The target is the HicB-like antitoxin of toxin-antitoxin system domain-containing protein, from Bacteria.

Target sequence: MPERTRAKVLVNLIYDKDYKGYVAEVPQLPGCMSQGKTAEAALKNARKAIRVYLREAGGRRLREVPEVITSQIEVRL

Starting nanobody, numbered sequentially along the chain: QVQLVESGGGLVQAGGSLRLSCAASGSIDIDEAVGWYRQAPGKQRELVAAIAYSGRTNYADSVKGRFTLSRDNAKNTVYLQMNSLKPEDTAVYYCNVVSGDLYWGQGTQVTVSS

Predicted starting complex, target first:
Amino acid sequence: MPERTRAKVLVNLIYDKDYKGYVAEVPQLPGCMSQGKTAEAALKNARKAIRVYLREAGGRRLREVPEVITSQIEVRL
Amino acid sequence: QVQLVESGGGLVQAGGSLRLSCAASGSIDIDEAVGWYRQAPGKQRELVAAIAYSGRTNYADSVKGRFTLSRDNAKNTVYLQMNSLKPEDTAVYYCNVVSGDLYWGQGTQVTVSS
């Protein structure tokens, strides 16, 4: 049985005080956006939006997605 | 039961402008992000832009600076203002909503002549 193609895509969750929920942005896929009232809902909707982008409405193919490294650093103020 | 209806398409000369509308009908308001996509003849559908409920926008590189999204939540409508139109913008334009399920409108034709 062939396995489905899997991709790891970076999603930034941004809390929106006016919406009182999360906006999901996909920096590797310009224009791709979704939202949800919880982080989990926003990620579920982002997954669907990403699938549309990469499989049905491709402005960018999966192999053209840039590699991204995410880091957190501590800064004394 | 969400039905999305696009309108405002038409024939326009290069350099011209059009404003597309995406409205929800039925018993459900659009209270989620709305995306605009387009499909040119013989090509895959591509994302154009998206707007969050509160007005936060994100654009594909190909339309930045030329297209502007806005929304009127009182009218349950999203607008795509398209300026400086080019022949390569010719496509059927669709709006969609991802809210648990994926909902698409039927599309509106935009034709930009040279």

Every structure and every change in binding described here was computed; none was measured in the laboratory.

### Step 1: E32T/A33L

The starting design was the first running best. Both substitutions fell in CDR1, where the binder's Glu32 hydrogen-bonded to target Tyr19 and lay against target Gln35. Its neighbor Ala33 packed against target Ser34 and Gln35 and made a backbone hydrogen bond to Gln35. Predicted binding was reduced, and the starting design stayed the running best. The variant could not be placed reliably, so there were no new contacts to read. One plausible reason is size: Leu33 is much bulkier than the alanine that sat close to the target.

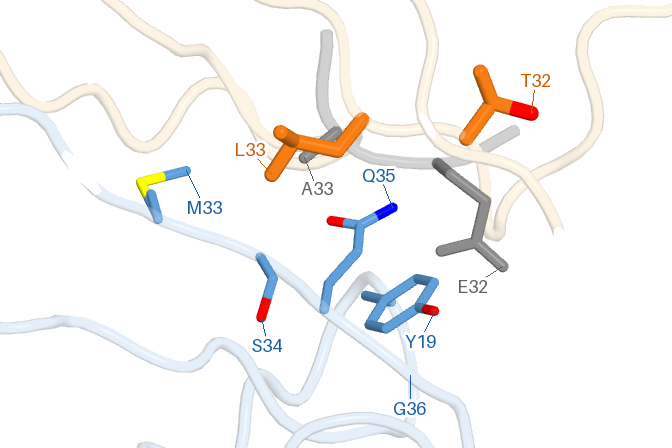
Close-up of A33L/E32T near target Tyr19, Ser34 and Gln35, with the old side chains gray, the new ones orange and the target's residues blue. Dashes in these pictures mark polar contacts in a single prediction; the text follows the consensus of the predictions, so the two can differ.

### Step 2: I28E/A52N

Ile28, in CDR1, had no steady contact with the target. Ala52, in CDR2, sat only loosely near target Val23, Met33 and Gln35. With both substitutions, the modelled interface improved by a large margin, and the pair was carried forward as the new running best. Asn52 now hydrogen-bonded to target Asp16 and Gln35 and packed against Val23, while Glu28 still touched nothing steadily. Nearby, the backbone of the binder's Asp31 took up a hydrogen bond to Gln35, and the equivalent bond from Ala33 was lost, as was Glu32's bond to Tyr19. The likely reason is that an amide side chain suits the polar pair Asp16 and Gln35, though the two substitutions were never separated.

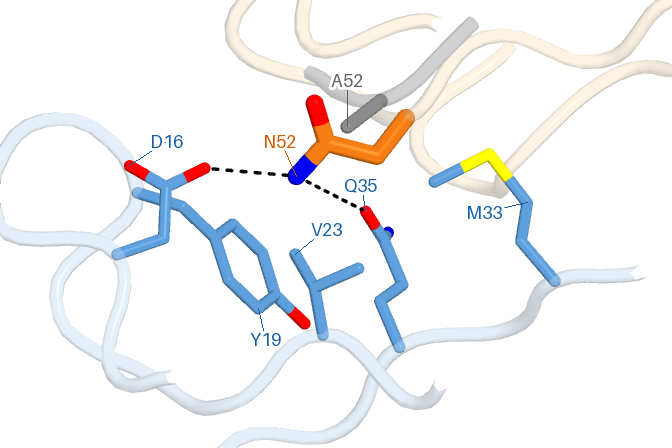
Close-up of A52N with target Asp16, Val23, Met33 and Gln35.

### Step 3: R56K/G100S/L102R

Arg56, in CDR2, packed against target Val23. Gly100 and Leu102, both in CDR3, had no steady contacts in the running best. The triple variant came out far behind in the prediction and was dropped. Its binding mode was too uncertain to show what replaced the old contacts. Lysine keeps arginine's positive charge, so loss of charge at position 56 cannot be the explanation. Placing a new charge at position 102, where a greasy leucine had been, may have cost more.

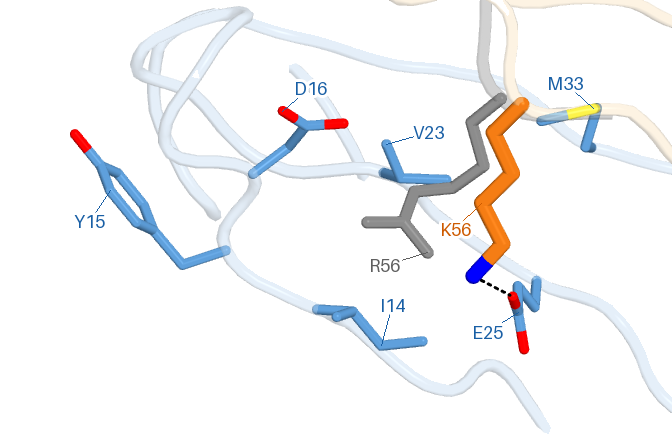
Close-up of R56K with target Ile14, Asp16, Val23 and Glu25.

### Step 4: D31V/N58F

Asp31, in CDR1, held target Gln35 through its backbone. Asn58, in CDR2, used its side chain to hydrogen-bond to the backbone of target Gly31, and also packed there. Together the substitutions were expected to hurt, and the running best stood. Val31 had no steady contact, while Phe58 packed against target Pro30 and Gly31 without a hydrogen bond. Glu32 regained its bond to Tyr19, but Asn52 lost its bond to Asp16. Phenylalanine's side chain cannot hydrogen-bond as asparagine's does, which probably contributed.

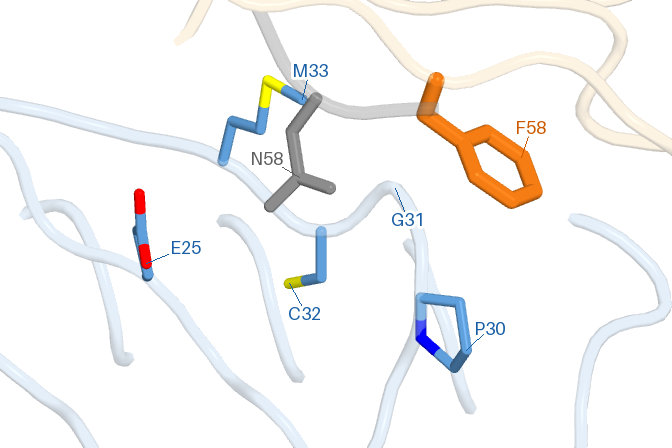
Close-up of N58F with target Pro30, Gly31 and Met33.

### Step 5: S54A/Y59R/V98Y

Ser54, in CDR2, hydrogen-bonded to target Asp16 and packed against Asp18 and Tyr19. Tyr59, also in CDR2, brushed Pro30 and Gly31, and Val98, in CDR3, lay against Ser34. With all three replaced, predicted binding was greatly reduced, and none was kept. No trustworthy arrangement emerged for the new side chains. Tyrosine is far larger than valine, so crowding at position 98 is a reasonable suspicion, but the three changes cannot be told apart.

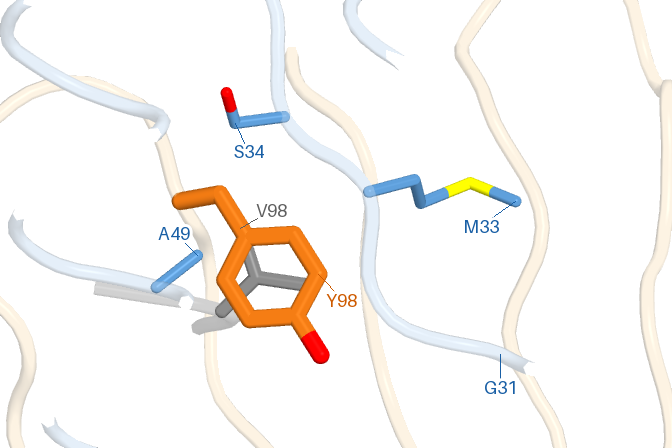
Close-up of V98Y with target Met33, Ser34 and Ala49.

### Step 6: A50Q/S54G/S99G

Ala50, in CDR2, packed against target Met33. Ser54 had its contacts with Asp16, Asp18 and Tyr19, and Ser99, in CDR3, rested on Lys48. The modelled interface deteriorated badly, and the running best was unchanged. The model gave no dependable view of the new contacts. A longer, polar glutamine is a poor match for the hydrophobic Met33, which may explain part of the loss.

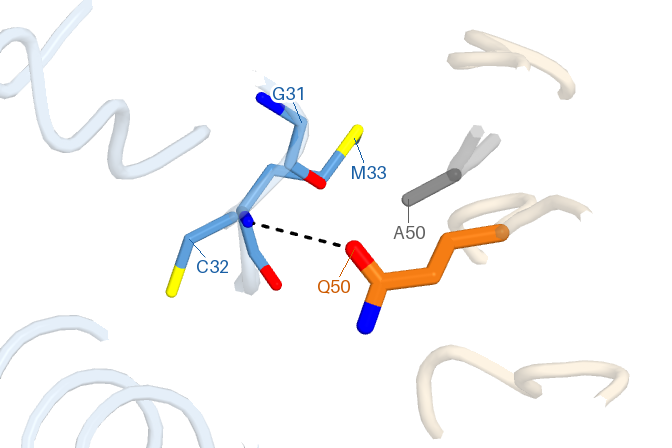
Close-up of A50Q with target Gly31, Cys32 and Met33.

### Step 7: N52Y/S54Y/V98I

This step replaced Asn52, with its hydrogen bonds to target Asp16 and Gln35 and its packing on Val23. It also replaced Ser54, which bonded to Asp16, and Val98, which lay against Ser34. The variant fell far behind the running best in the prediction and was set aside. Where the new residues would sit remained unclear. Two large aromatic rings in place of small polar side chains probably crowded this part of CDR2.

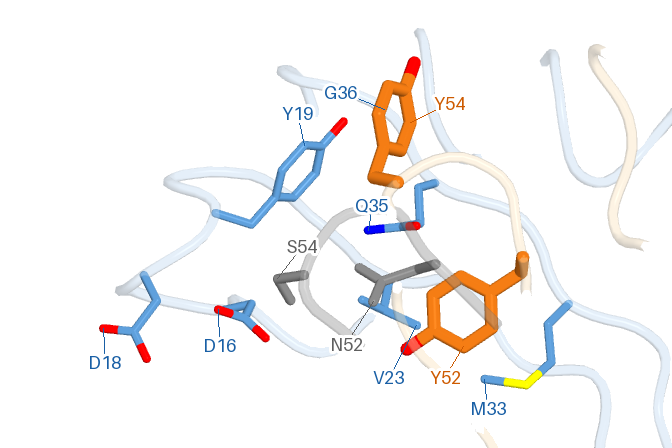
Close-up of N52Y/S54Y with target Asp16, Asp18, Val23 and Gln35.

### Step 8: S54V/N58G

Both substitutions were in CDR2. Ser54 hydrogen-bonded to target Asp16 and touched Asp18 and Tyr19, while Asn58 bonded through its side chain to the backbone of Gly31. The pair was expected to hurt binding severely, so the running best carried on. The variant's contacts could not be resolved. Glycine has no side chain with which to replace Asn58's hydrogen bond, a likely part of the cost.

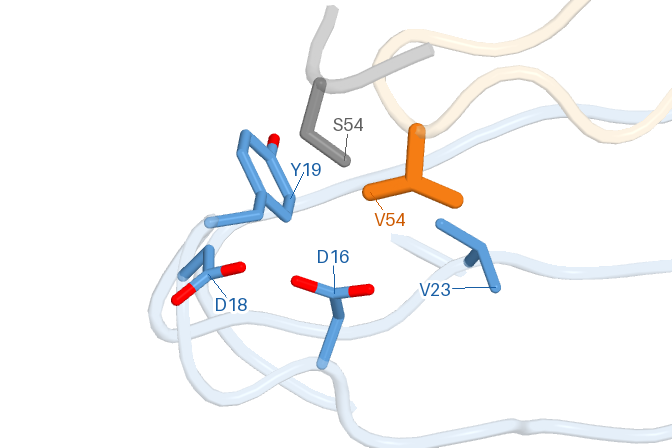
Close-up of S54V with target Asp16, Asp18, Tyr19 and Val23.

### Step 9: D31T/S54G/G100S

Asp31 made its backbone hydrogen bond to target Gln35, Ser54 contacted Asp16, Asp18 and Tyr19, and Gly100 had no steady contact. This time the variant came out ahead in the prediction, and all three substitutions entered the new running best. Thr31 kept the bond to Gln35, as a backbone contact can survive a change of side chain. Gly54 only grazed its old neighbors, and Ser100 came lightly near target Val52. Elsewhere, Arg56 gained packing on Glu25 and Asp101 on Val52, while Tyr37 lost its packing on Val52 and Ala57. These mixed shifts do not explain the gain, nor show which substitution mattered.

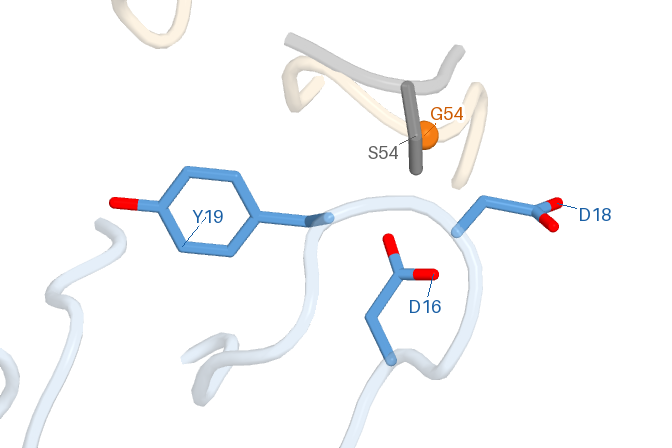
Close-up of S54G with target Asp16, Asp18 and Tyr19.

### Step 10: G54R/Y59A/S99T

Gly54 lay loosely by target Asp16, Asp18 and Tyr19. Tyr59 shared a backbone-to-backbone hydrogen bond with Gly31, and Ser99 packed against Lys48. Predicted binding was sharply reduced, and the trio was discarded. The new side chains had no reliable placement. Arginine's positive charge might have been thought to suit the two aspartates, so its bulk in place of glycine is the likelier problem.

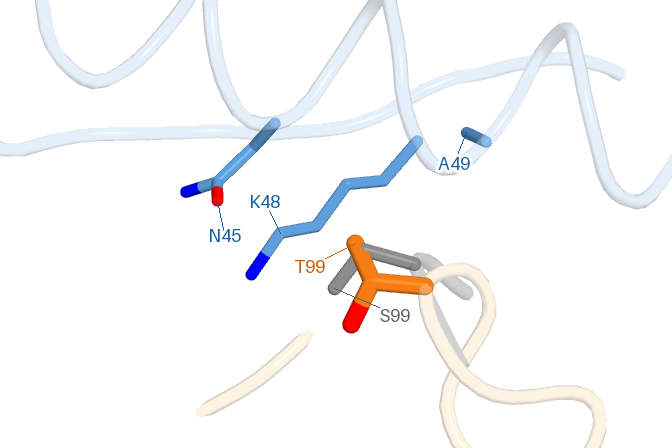
Close-up of S99T with target Asn45, Lys48 and Ala49.

### Step 11: I51Y/Y59F

Ile51, in CDR2, sat lightly near target Met33, and Tyr59 was bonded to Gly31 backbone to backbone. Substituting both made the modelled interface much worse, and the running best held. No clear picture of the altered contacts was available. Phenylalanine differs from tyrosine only by a hydroxyl group, so the larger change, a bulky polar ring at position 51, may have done more of the damage.

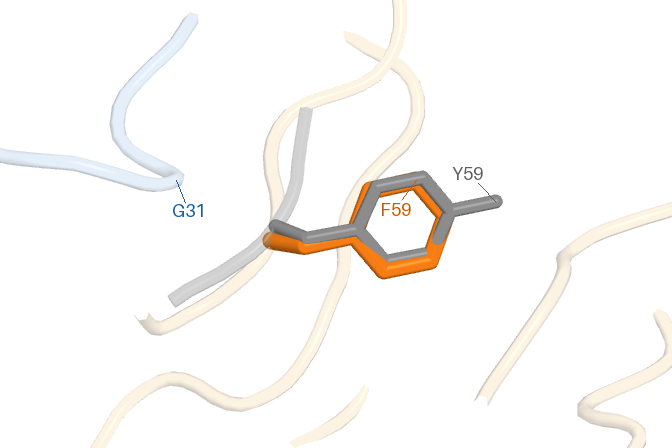
Close-up of Y59F beside target Gly31, with the variant laid onto the earlier design's pose.

### Step 12: G54I/R56H/V98L

Gly54 grazed target Asp16, Asp18 and Tyr19. Arg56 packed against Ile14, Val23 and Glu25 and formed a salt bridge with Glu25, while Val98 sat loosely among Met33, Ser34, Ala49 and Val52. The triple variant was predicted to bind far less well and went no further. Its pose was too poorly defined to interpret. Histidine is shorter than arginine and mostly uncharged at neutral pH, making it a weaker partner for Glu25.

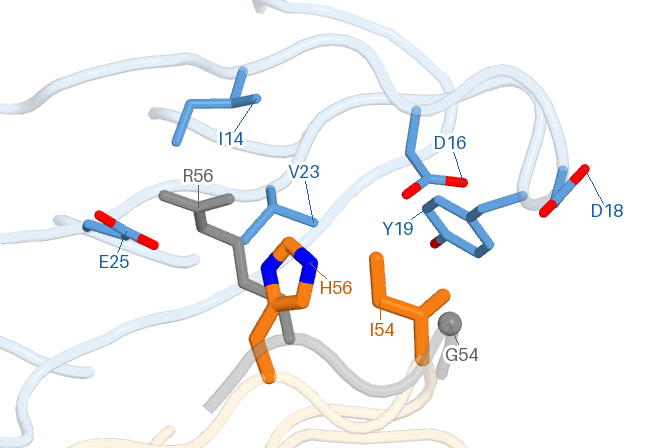
Close-up of R56H/G54I with target Ile14, Asp16, Val23 and Glu25.

### Step 13: G54L/Y59I

Gly54 again lay lightly by target Asp16, Asp18 and Tyr19, and Tyr59 kept its backbone pairing with Gly31. Both were replaced by greasy residues, and the pair came out far behind in the prediction, leaving the running best in place. The model did not settle on contacts for either. A hydrophobic leucine next to two aspartates is a poor chemical match, which may account for some of the loss.

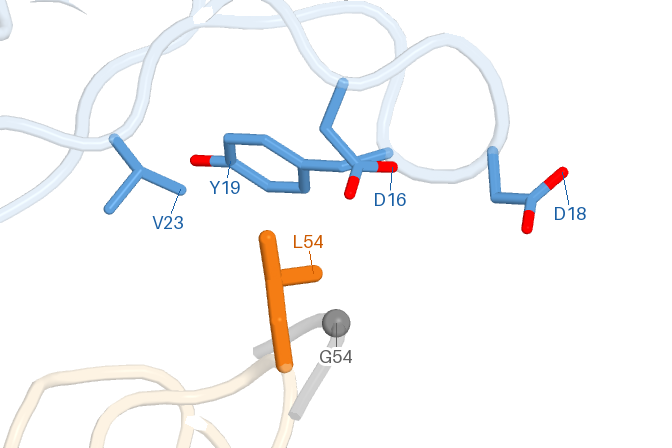
Close-up of G54L with target Asp16, Asp18, Tyr19 and Val23.

### Step 14: T31I/N52A/V98P

Thr31 hydrogen-bonded to target Gln35 through its backbone. Asn52 bonded to Asp16 and Gln35 and packed against Val23, and Val98 lay loosely near Met33, Ser34, Ala49 and Val52. Predicted binding was reduced, and the running best remained. Ile31 kept the backbone bond, and Pro98 stayed in light contact, but Ala52 merely packed against Val23 and Gln35. Tyr59 lost its pairing with Gly31, though Gln44 gained a side-chain bond to the backbone of target Arg55. Alanine cannot replace the hydrogen bonds of Asn52, which is the clearest loss among the contacts.

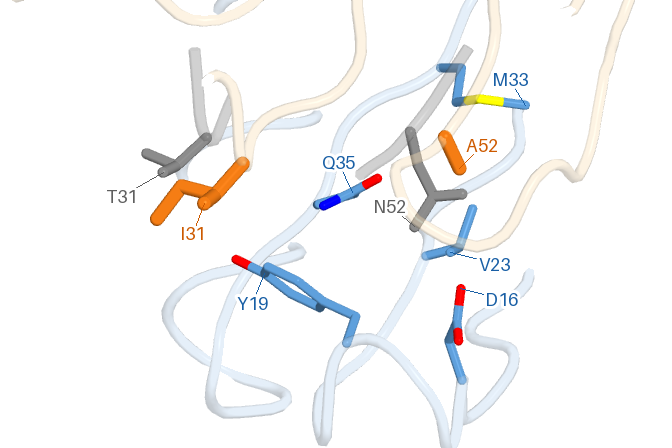
Close-up of N52A/T31I with target Asp16, Val23, Met33 and Gln35.

### Step 15: A50S/D101E

Ala50 packed against target Met33. Asp101, in CDR3, packed against Val52 and formed a salt bridge with Arg55. The modelled interface deteriorated by a wide margin, and neither substitution was kept. Ser50 bonded through its side chain to the backbone of Gly31, but Glu101 was left only near Lys48. Asn52 also lost its bond to Asp16. Glutamate has aspartate's charge but a longer side chain, so the lost bridge to Arg55 suggests that length matters here.

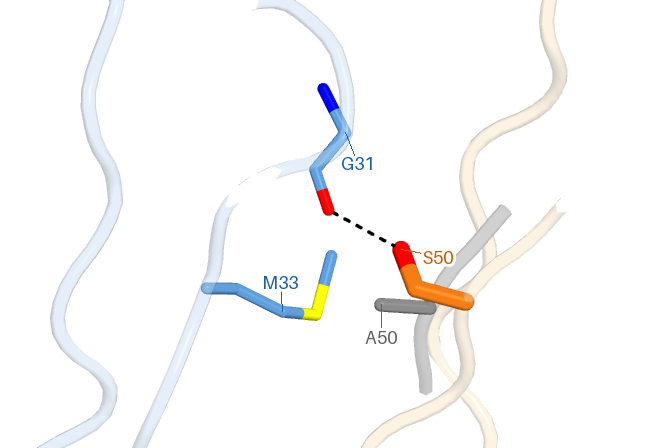
Close-up of A50S with target Gly31 and Met33.

### Step 16: N52T/S99N

Asn52 had its hydrogen bonds to target Asp16 and Gln35 and its packing on Val23, and Ser99 rested on Lys48. Swapping both was expected to hurt binding badly, so the running best survived. Thr52 packed against Val23 and Met33 but made neither hydrogen bond. Asn99 gained a hydrogen bond to target Asn45 and packed there. That new bond apparently did not make up for the loss of the Asn52 amide.

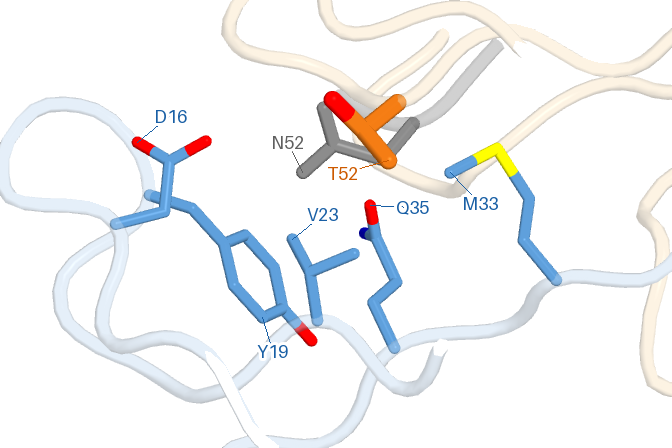
Close-up of N52T with target Asp16, Val23, Met33 and Gln35.

### Step 17: N52D/D101T

Asn52 bonded to target Asp16 and Gln35, and Asp101 paired with Arg55 while packing against Val52. Changing both made predicted binding much poorer, and the variant was rejected. It had no pose firm enough to describe. Charge offers a simple reason: Asp52 would bring a second negative group toward Asp16, while Thr101 could not form a salt bridge with Arg55.

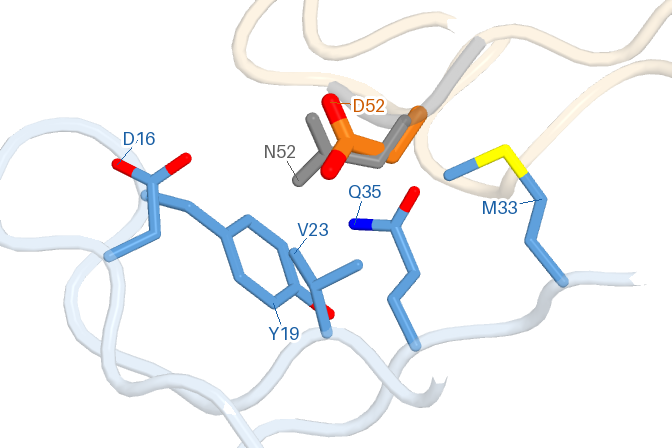
Close-up of N52D with target Asp16, Val23, Met33 and Gln35.

### Step 18: G54L/R56N/S100R

Gly54 grazed target Asp16, Asp18 and Tyr19, Arg56 held Glu25 in a salt bridge and packed against Ile14 and Val23, and Ser100 sat lightly near Val52. The variant lagged far behind the running best in the prediction and was not carried forward. Its contacts could not be assigned. Uncharged Asn56 cannot form a salt bridge with Glu25, a probable contributor.

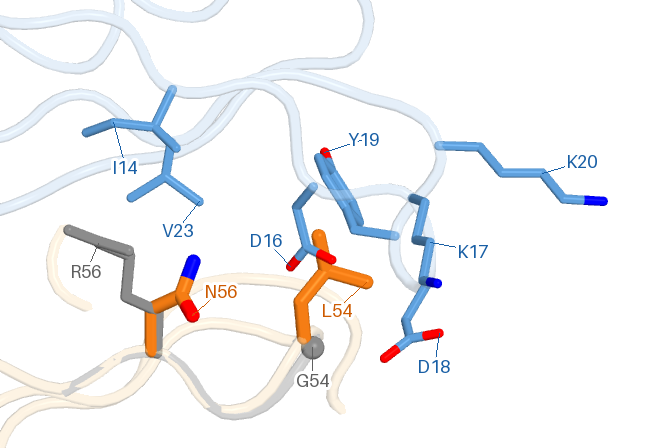
Close-up of R56N/G54L near target Ile14, Asp16, Asp18 and Val23, with the variant laid onto the earlier design's pose.

### Step 19: T57A/S99V

Thr57, in CDR2, lay lightly near target Met33, and Ser99 packed against Lys48. With both replaced, predicted binding was improved, and the two substitutions joined the running best. Ala57 stayed lightly near Met33, while Val99 packed against both Asn45 and Lys48. Asn58 and Asp101 gained packing on Glu25 and Glu56, respectively, though Asn52 exchanged its hydrogen bond to Gln35 for packing. Valine's larger hydrophobic surface may explain the broader contact at position 99, but T57A was not tested apart from it.

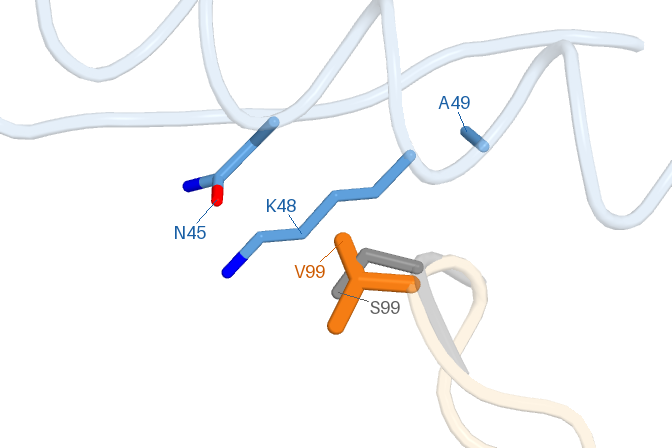
Close-up of S99V with target Asn45, Lys48 and Ala49.

### The overall best design

The last running best was the best overall, and its predicted binding was far better than the starting design's. It carried I28E/D31T/A52N/S54G/T57A/S99V/G100S, and its modelled interface was held with moderate confidence.

Final sequence: QVQLVESGGGLVQAGGSLRLSCAASGSEDITEAVGWYRQAPGKQRELVAAINYGGRANYADSVKGRFTLSRDNAKNTVYLQMNSLKPEDTAVYYCNVVVSDLYWGQGTQVTVSS

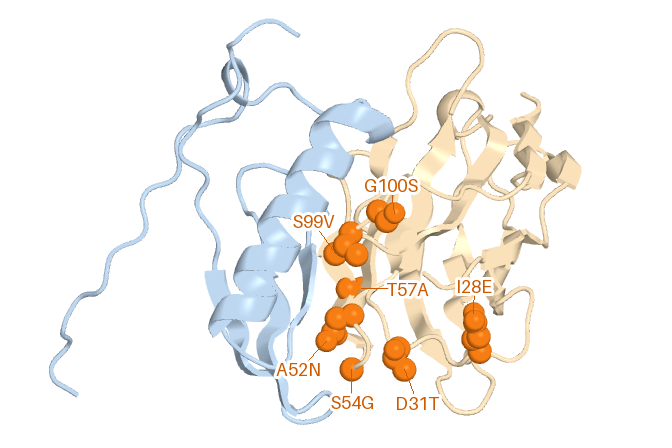
The whole final complex, with the target pale blue, the binder pale orange and the side chains that differ from the start shown as orange spheres.

### What this target wants from a binder

The predictions favor a CDR2 built on polar and charged partners. Position 52 wants asparagine, placed by target Asp16, Val23 and Gln35; alanine, threonine, aspartate and tyrosine all accompanied losses. Position 56 wants arginine for target Glu25, and since lysine also fared badly, positive charge alone may not be enough. Asparagine at 58 was favored over phenylalanine and glycine, and tyrosine at 59 over every replacement tried.

Small residues are favored where CDR2 runs close to the target. Alanine at 50, against Met33, was preferred to serine and glutamine. Glycine at 54 appeared in both a losing and a winning combination, while every larger replacement for serine or glycine there lost.

In CDR3, the predictions favor valine at 98 and 99, beside the helix residues Asn45, Lys48 and Ala49, and aspartate at 101 to pair with Arg55. In CDR1, threonine at 31 kept the backbone bond to Gln35, and Ala33 is best left small.

What to avoid is bulk at 50 and 54, extra negative charge near Asp16, and loss of the charges that meet Glu25 and Arg55. Nearly all of these substitutions were tested in company, so each lesson is a leaning rather than a proven rule. The part played by I28E, which touched nothing steadily when introduced, remains unexplained.